Designing a minibinder against ribosome-binding factor A

The target was ribosome-binding factor A from Myxococcaceae: MSSSRHRRPRASSRRSGSSLFHSEAPSARHLRVQSTLSEELSLLFRGELSDPRLEGVALTSFELSPEGRIASIGYTLPHDADPADVKEGLSRAEGYLRSQLAQHLNLKRTPHLRFVLVGTAPRTEPEDAEGGDA

The starting binder had 84 residues: SLLERYRDPQVRDLGPNPEVARAFGRPNRFIQVVIPEPLTERELRELAREVARRARRRYGLSPSVVVFVQVWRDGRYIATERIQ

Folding the sequences together gives this model.
């Protein structure tokens, strides 16, 4: 068990300095709740969804609103995915994911999940990296 | 510096993200970078500052624009650093 003062939540987007959606710093309790939800969602997303539209989608951030009513979740697409298909797949999955979060974490109130596209995975083609002098 | 360690990092401008701007309350720019080796949190922040500095110059970004440096390695998402 970690006892270091350097112990951190797993997701790099949990601290206010790396936040995509909120500029103000959250409390330690807020960060702990956020981290718990983020970790459980990640497990569910990886293990409980079979929608082929979500193949290759990575969740990159999870930020709980100050009142805890909305969780904003950044995601990236694989470079060959149709953004509209992924958005629809995430929309269809929201209810199931919320239900599972509530059940697994014994929550009385579960935030709504708002998915925000933040990018497409980089291509690894060496030729694209040869931009040369710019 | 970390950018000097590789002369031509894979850097891609993803442009502004309107949903992030609306939520964060400021205009933004997302810059994607691929790193060749694992970095500590401190090194990631240092890399992100330099990437953002170059992006501000290259794209003429005003000081009011928040730069988000999205870091990837070996096909995997690593982190996003906020540079103001």

In the starting model, the binder lay against target strand residues T60, T76, V116 and L117 and the loop from V118 to P122, and also reached the target's N-terminal stretch around L20 and F21. Every structure and every effect on binding described here was computed, and none was measured. Each step made substitutions in the parent sequence, meaning the best binder so far, and these were carried forward only if predicted binding improved.

The first step was V20A, in helix 1, where the valine rested on target L20. The variant gave a gain in predicted affinity and became the parent sequence. The binder shifted, leaving A20 just brushing target V116 and V118. Binder A23 left target F21 and made a backbone hydrogen bond to S72, while binder F24 moved onto target E63 and S72. Removing a beta-branched side chain, a shape that suits helices poorly, may have let this helix settle against the target's strands.

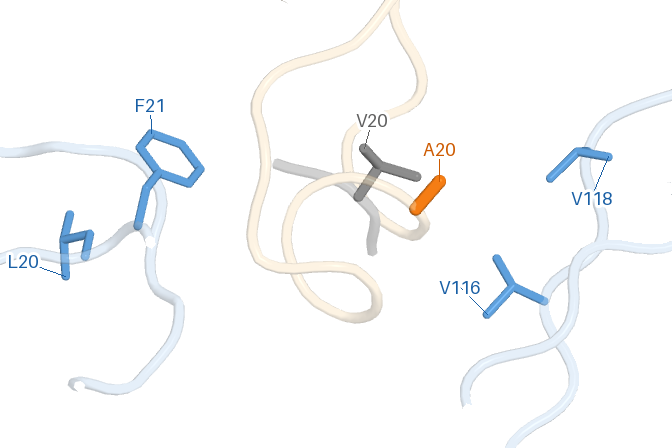
V20A with target L20, F21, V116 and V118, showing the old side chain in gray, the new one in orange and target residues in blue. Only one of the repeated predictions is pictured each time, with dashes for its possible hydrogen bonds; some don't hold up in repeat predictions, and the text doesn't count them.

Next came G25Q+Q32R. Loop residue G25 had no stable partner, while Q32, in strand 2, hydrogen-bonded to the backbone of target T120 and lay against P122. The pair seemed to diminish predicted affinity. Q25 found no partner, and R32 kept only the P122 contact as the binder shifted. Arginine probably could not reproduce the shorter amide's hydrogen bond, although neither substitution was tested alone.

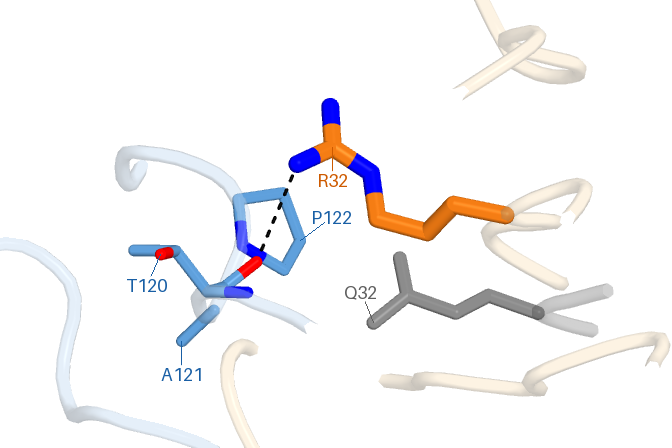
Q32R with target T120, A121 and P122.

R54F changed a helix 2 residue that made no lasting contact with the target. Our model estimated that it weakened binding. The phenylalanine made none either, so the contacts did not explain the loss.

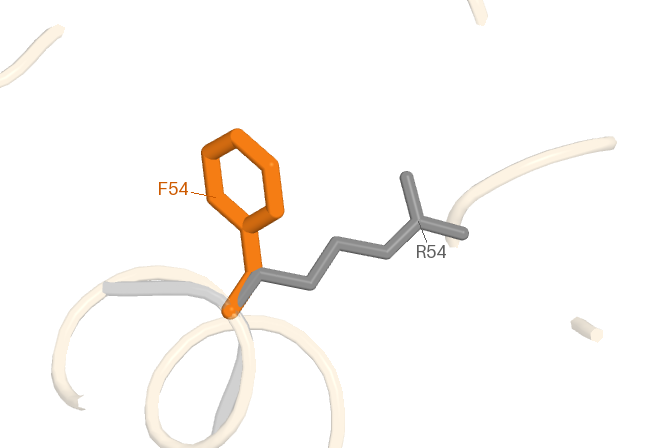
R54F, with the old binder laid onto the new pose and no target residue near enough to draw.

W72M replaced the strand 3 tryptophan that lay against target T76, A121 and P122. The resulting binder was predicted to be far looser than the parent sequence. It could not be placed on the target with confidence. A flexible methionine presumably could not stand in for a broad, rigid ring spanning the target's strand and loop.

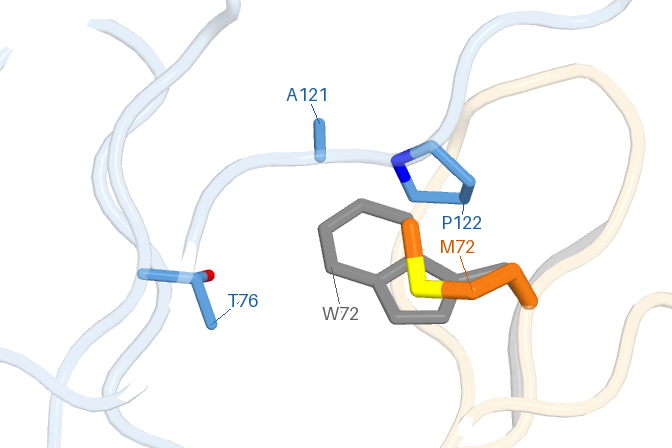
W72M laid onto the earlier pose, with target T76, A121 and P122.

W72S put a small polar residue in place of the same ring. With it, the modelled association deteriorated sharply. The serine only grazed target A121 and P122, the binder shifted, and its Y77 and T80 lost their hold on target T60. Together, the two replacements suggested that this position needed a large, flat side chain.

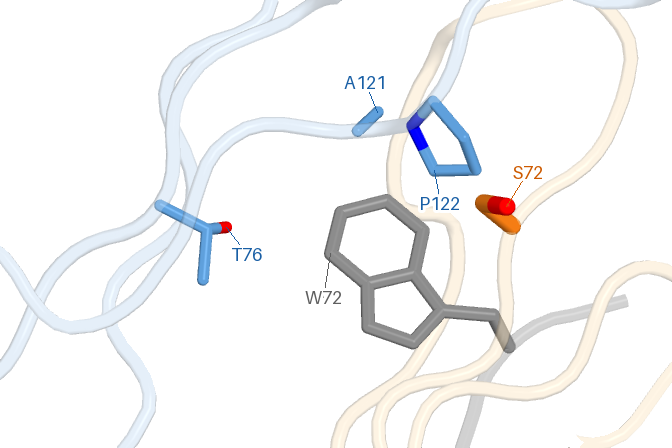
W72S with target T76, A121 and P122.

The following step was Q10R+F68W+Q70E. Q10, in strand 1, had no steady partner; in strand 3, F68 rested on target S61 and Q70 skimmed target T60, T76 and V118. Predicted affinity rose, and this variant became the parent sequence. E70 hydrogen-bonded to target T60 and T76, W68 stayed on S61, and R10 lightly touched target E125 and P126. Threonine hydroxyls are good partners for a carboxylate, which may have helped, but the gain belonged to the three substitutions together.

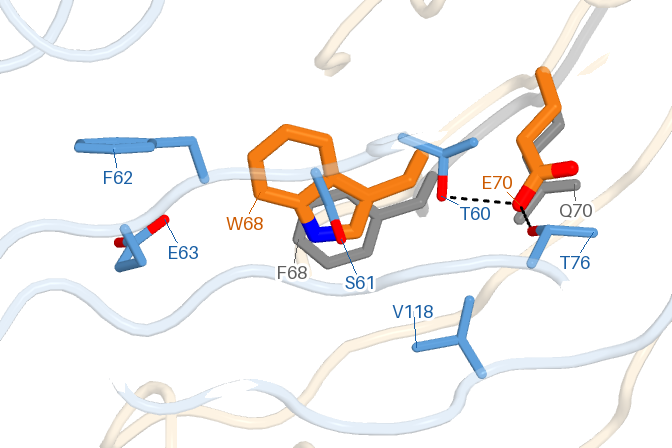
Q70E and F68W with target T60, S61, E63, T76 and V118.

F24K+T80Y altered the helix 1 phenylalanine that covered target S61, E63, S72 and I73, and the strand 4 threonine that hydrogen-bonded to the backbone of target T60. The pair seemed to reduce predicted affinity greatly. No reliable bound arrangement emerged. Putting a charge where a ring had packed, or crowding the threonine's place with tyrosine, could each have been responsible.

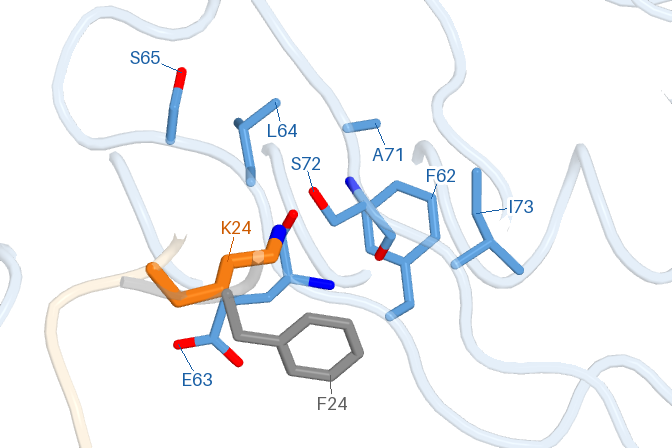
F24K laid onto the earlier pose, with target F62, E63, S72 and I73.

Before E19F+A20L+R82Y, binder E19 leaned on target V116, A20 just reached it, and R82, in strand 4, formed a salt bridge with target E63. Our model estimated a large drop in binding. The binder docked differently, with F19 on target S42, A58 and L59, its L20 near target T60, and Y82 on target P122. The added hydrophobic bulk may have favored a competing, poorer fit.

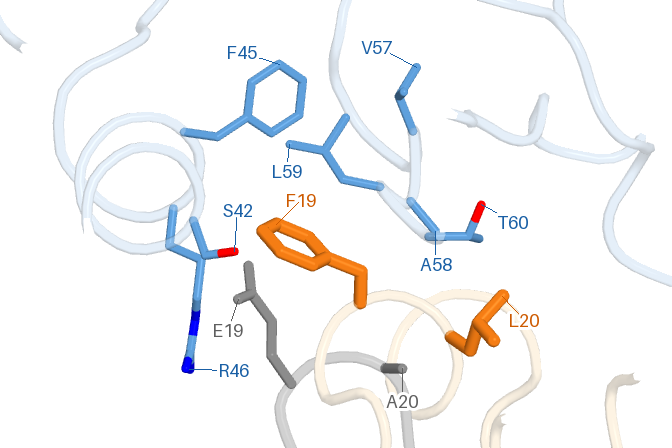
E19F and A20L with target S42, A58, L59 and T60, the old binder laid onto the new pose.

F30N replaced a strand 2 ring that sat against target V118. This binder was expected to be much looser than the parent sequence. N30 hardly reached V118, and binder E70 lost its hydrogen bonds to target T60 and T76. A small amide is a poor match for valine, and the ring had probably also steadied the polar contacts nearby.

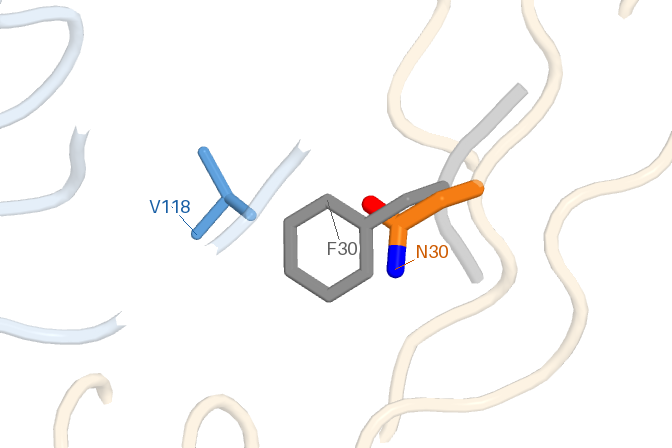
F30N with target V118, the old binder laid onto the new pose.

R12M+A20F+A23L involved R12, in strand 1, which bonded to the backbone of target T120, and the helix 1 alanines at target V116 and S72. With these substitutions, the modelled association seemed to hold, and the parent sequence stayed. M12 lay on target P122, L23 met target I70 and R114, and F20 spread across target S61, E63, S72, I73, G74 and V116. New packing may have offset the hydrogen bonds lost at binder positions 12 and 23.

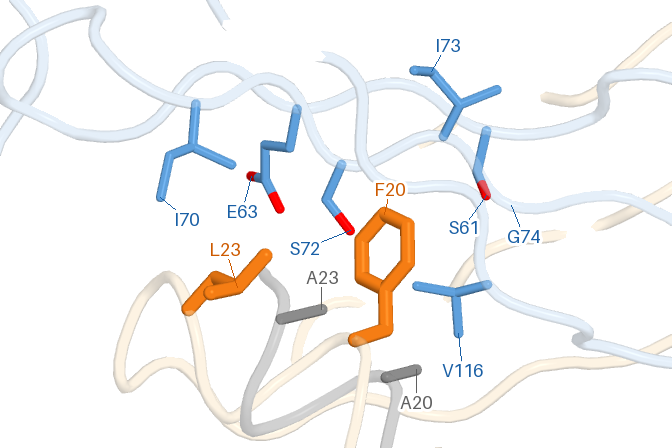
A20F and A23L with target S61, E63, I70, S72 and V116.

In L14A+R22L+Y77L, loop residue L14 had brushed target V118 and G119, helix residue R22 had grazed target R114, and Y77, in strand 4, had covered target A58 and T60. The variant showed a large loss of predicted affinity. A14 lost contact, while both new leucines kept the old partners. The binder nevertheless shifted, and its E70 lost the bonds to both target threonines, perhaps because the replaced side chains had helped align it.

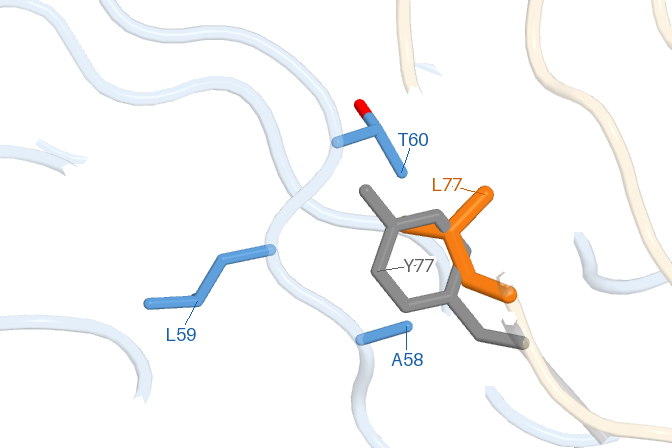
Y77L with target A58, L59 and T60.

A20I enlarged the helix 1 alanine that just reached target V116. It seemed to diminish predicted affinity severely. Isoleucine packed against V116, but the binder moved and its A23 lost the backbone bond to target S72. Since alanine had outperformed valine, and phenylalanine had been tolerated in combination, beta-branching was a likelier problem than size alone.

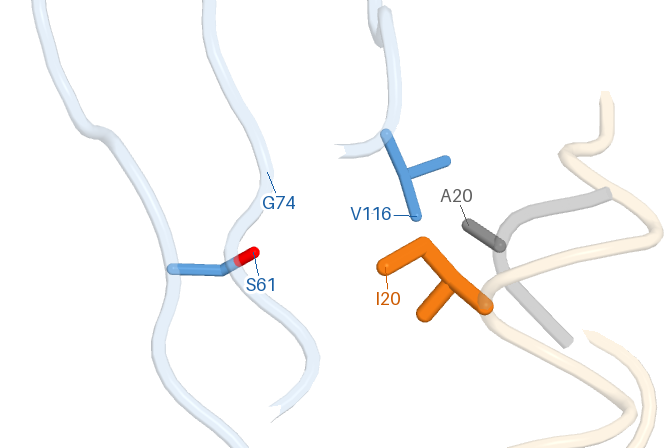
A20I with target S61, G74 and V116.

R10Y+Y77Q+R82S changed, respectively, a light contact with target E125 and P126, the ring over target A58 and T60, and the salt bridge to target E63. Our model estimated that binding fell steeply. Y10 rested on P126, Q77 touched A58 and hydrogen-bonded to T60, and S82 had no partner. The new hydrogen bond may have been poor compensation for the aromatic surface, though the three effects could not be separated.

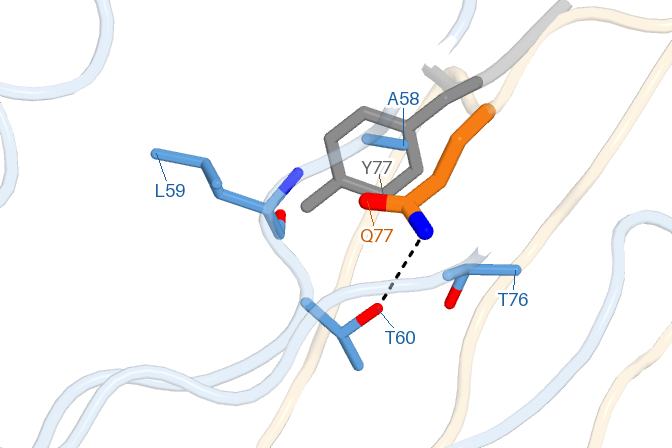
Y77Q with target A58, L59, T60 and T76.

N17Q+F24L+Y77L lengthened a loop asparagine bonded to the backbone of target L117, and replaced the rings lying over target S72 and T60. The result was predicted to bind far more loosely than the parent sequence. Q17 only skimmed target L117 and V118, L24 kept just target E63 and S72, and L77 retained the tyrosine's partners. Binder E70 again lost its hydrogen bonds, suggesting that conservative changes could together disturb the fit.

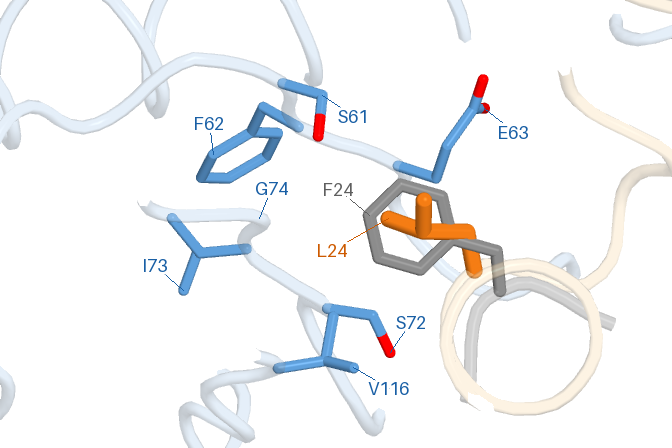
F24L with target S61, E63, S72 and I73.

R26H+E70Q replaced a loop arginine salt-bridged to target E63 and the glutamate bonded to target T60 and T76. The variant brought a gain in predicted affinity and became the parent sequence. H26 hydrogen-bonded to E63, binder W68 gained contact with it, and Q70 bonded to both threonines. Those bonds evidently needed no charge, and neutral groups may have been less costly to bury, but neither substitution was isolated.

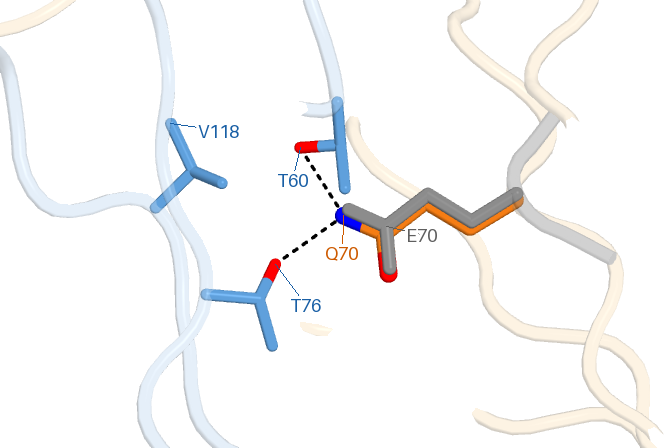
E70Q with target T60, T76 and V118.

For A23G+V34E, the alanine had bonded through its backbone to target S72 and leaned on R114, while the strand 2 valine had touched target P122. The pair seemed to leave predicted affinity intact and was not kept. G23 made backbone bonds to S72 and R114, and E34 still met P122. Backbone bonding needs no side chain, which probably explained the tolerance for glycine.

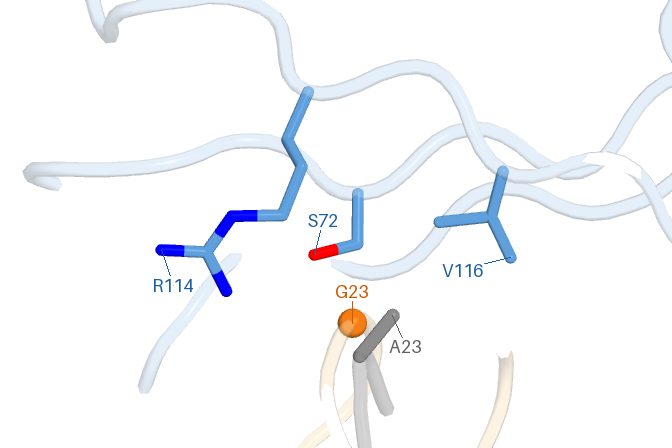
A23G with target S72, R114 and V116.

R10N+Y77H changed an arginine by then bonded to the backbone of target R123, and the tyrosine over target A58 and T60. Our model estimated about the same binding, so the parent sequence stood. N10 lost contact, H77 stayed on T60, and binder W72 picked up A58. The arginine's bond appeared dispensable, and histidine may have sufficed because it preserved a flat ring.

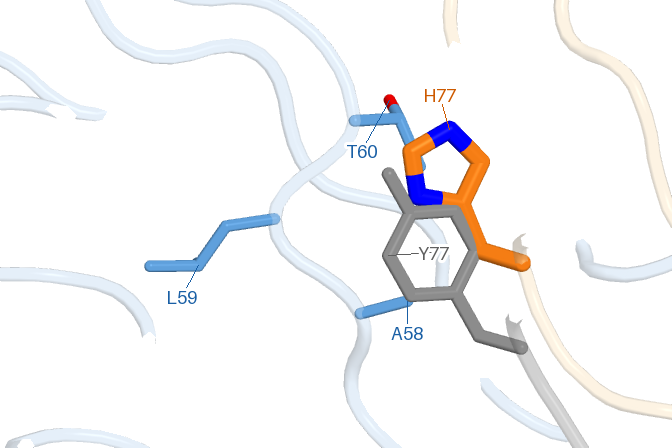
Y77H with target A58, L59 and T60.

R82V removed the strand 4 arginine paired with target E63. This binder was predicted to be about as tight as the parent sequence and was not adopted. Valine made no lasting contact, so the salt bridge had probably contributed little, as is common where water competes for charged groups.

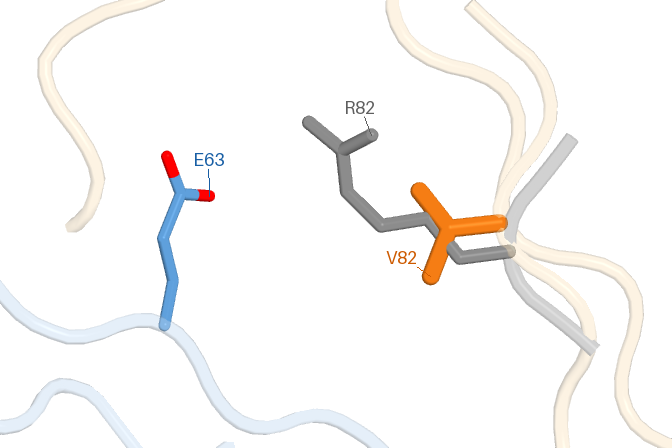
R82V with target E63.

The best design overall carried Q10R+V20A+R26H+F68W, with position 70 back at glutamine, and was predicted to bind far better than the start, through a confidently modelled interface. Its sequence was: SLLERYRDPRVRDLGPNPEAARAFGHPNRFIQVVIPEPLTERELRELAREVARRARRRYGLSPSVVVWVQVWRDGRYIATERIQ

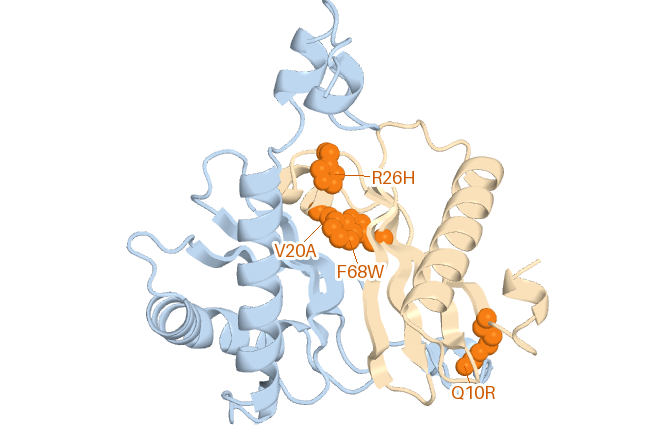
The final complex, with the target in pale blue, the binder in pale orange and side chains that differ from the start as orange spheres.

Against this target, the predictions favored aromatic side chains laid across the strands and the adjoining loop. Single substitutions made the clearest case for binder W72, on target T76, A121 and P122, and binder F30, on target V118. Combined substitutions suggested keeping rings at binder positions 24 and 77 as well. Around these, the favored design placed Q70 between target T60 and T76, H26 and W68 at target E63, and N17, Q32 and T80 in hydrogen bonds with the target's backbone.

The predictions also favored alanine over valine or isoleucine at binder position 20, and allowed some latitude at positions 10, 23, 34 and 82. The changes to avoid were trading the central rings for non-aromatic side chains, adding beta-branching at position 20, and gaining local packing at the price of pulling binder position 70 away from the target's two threonines.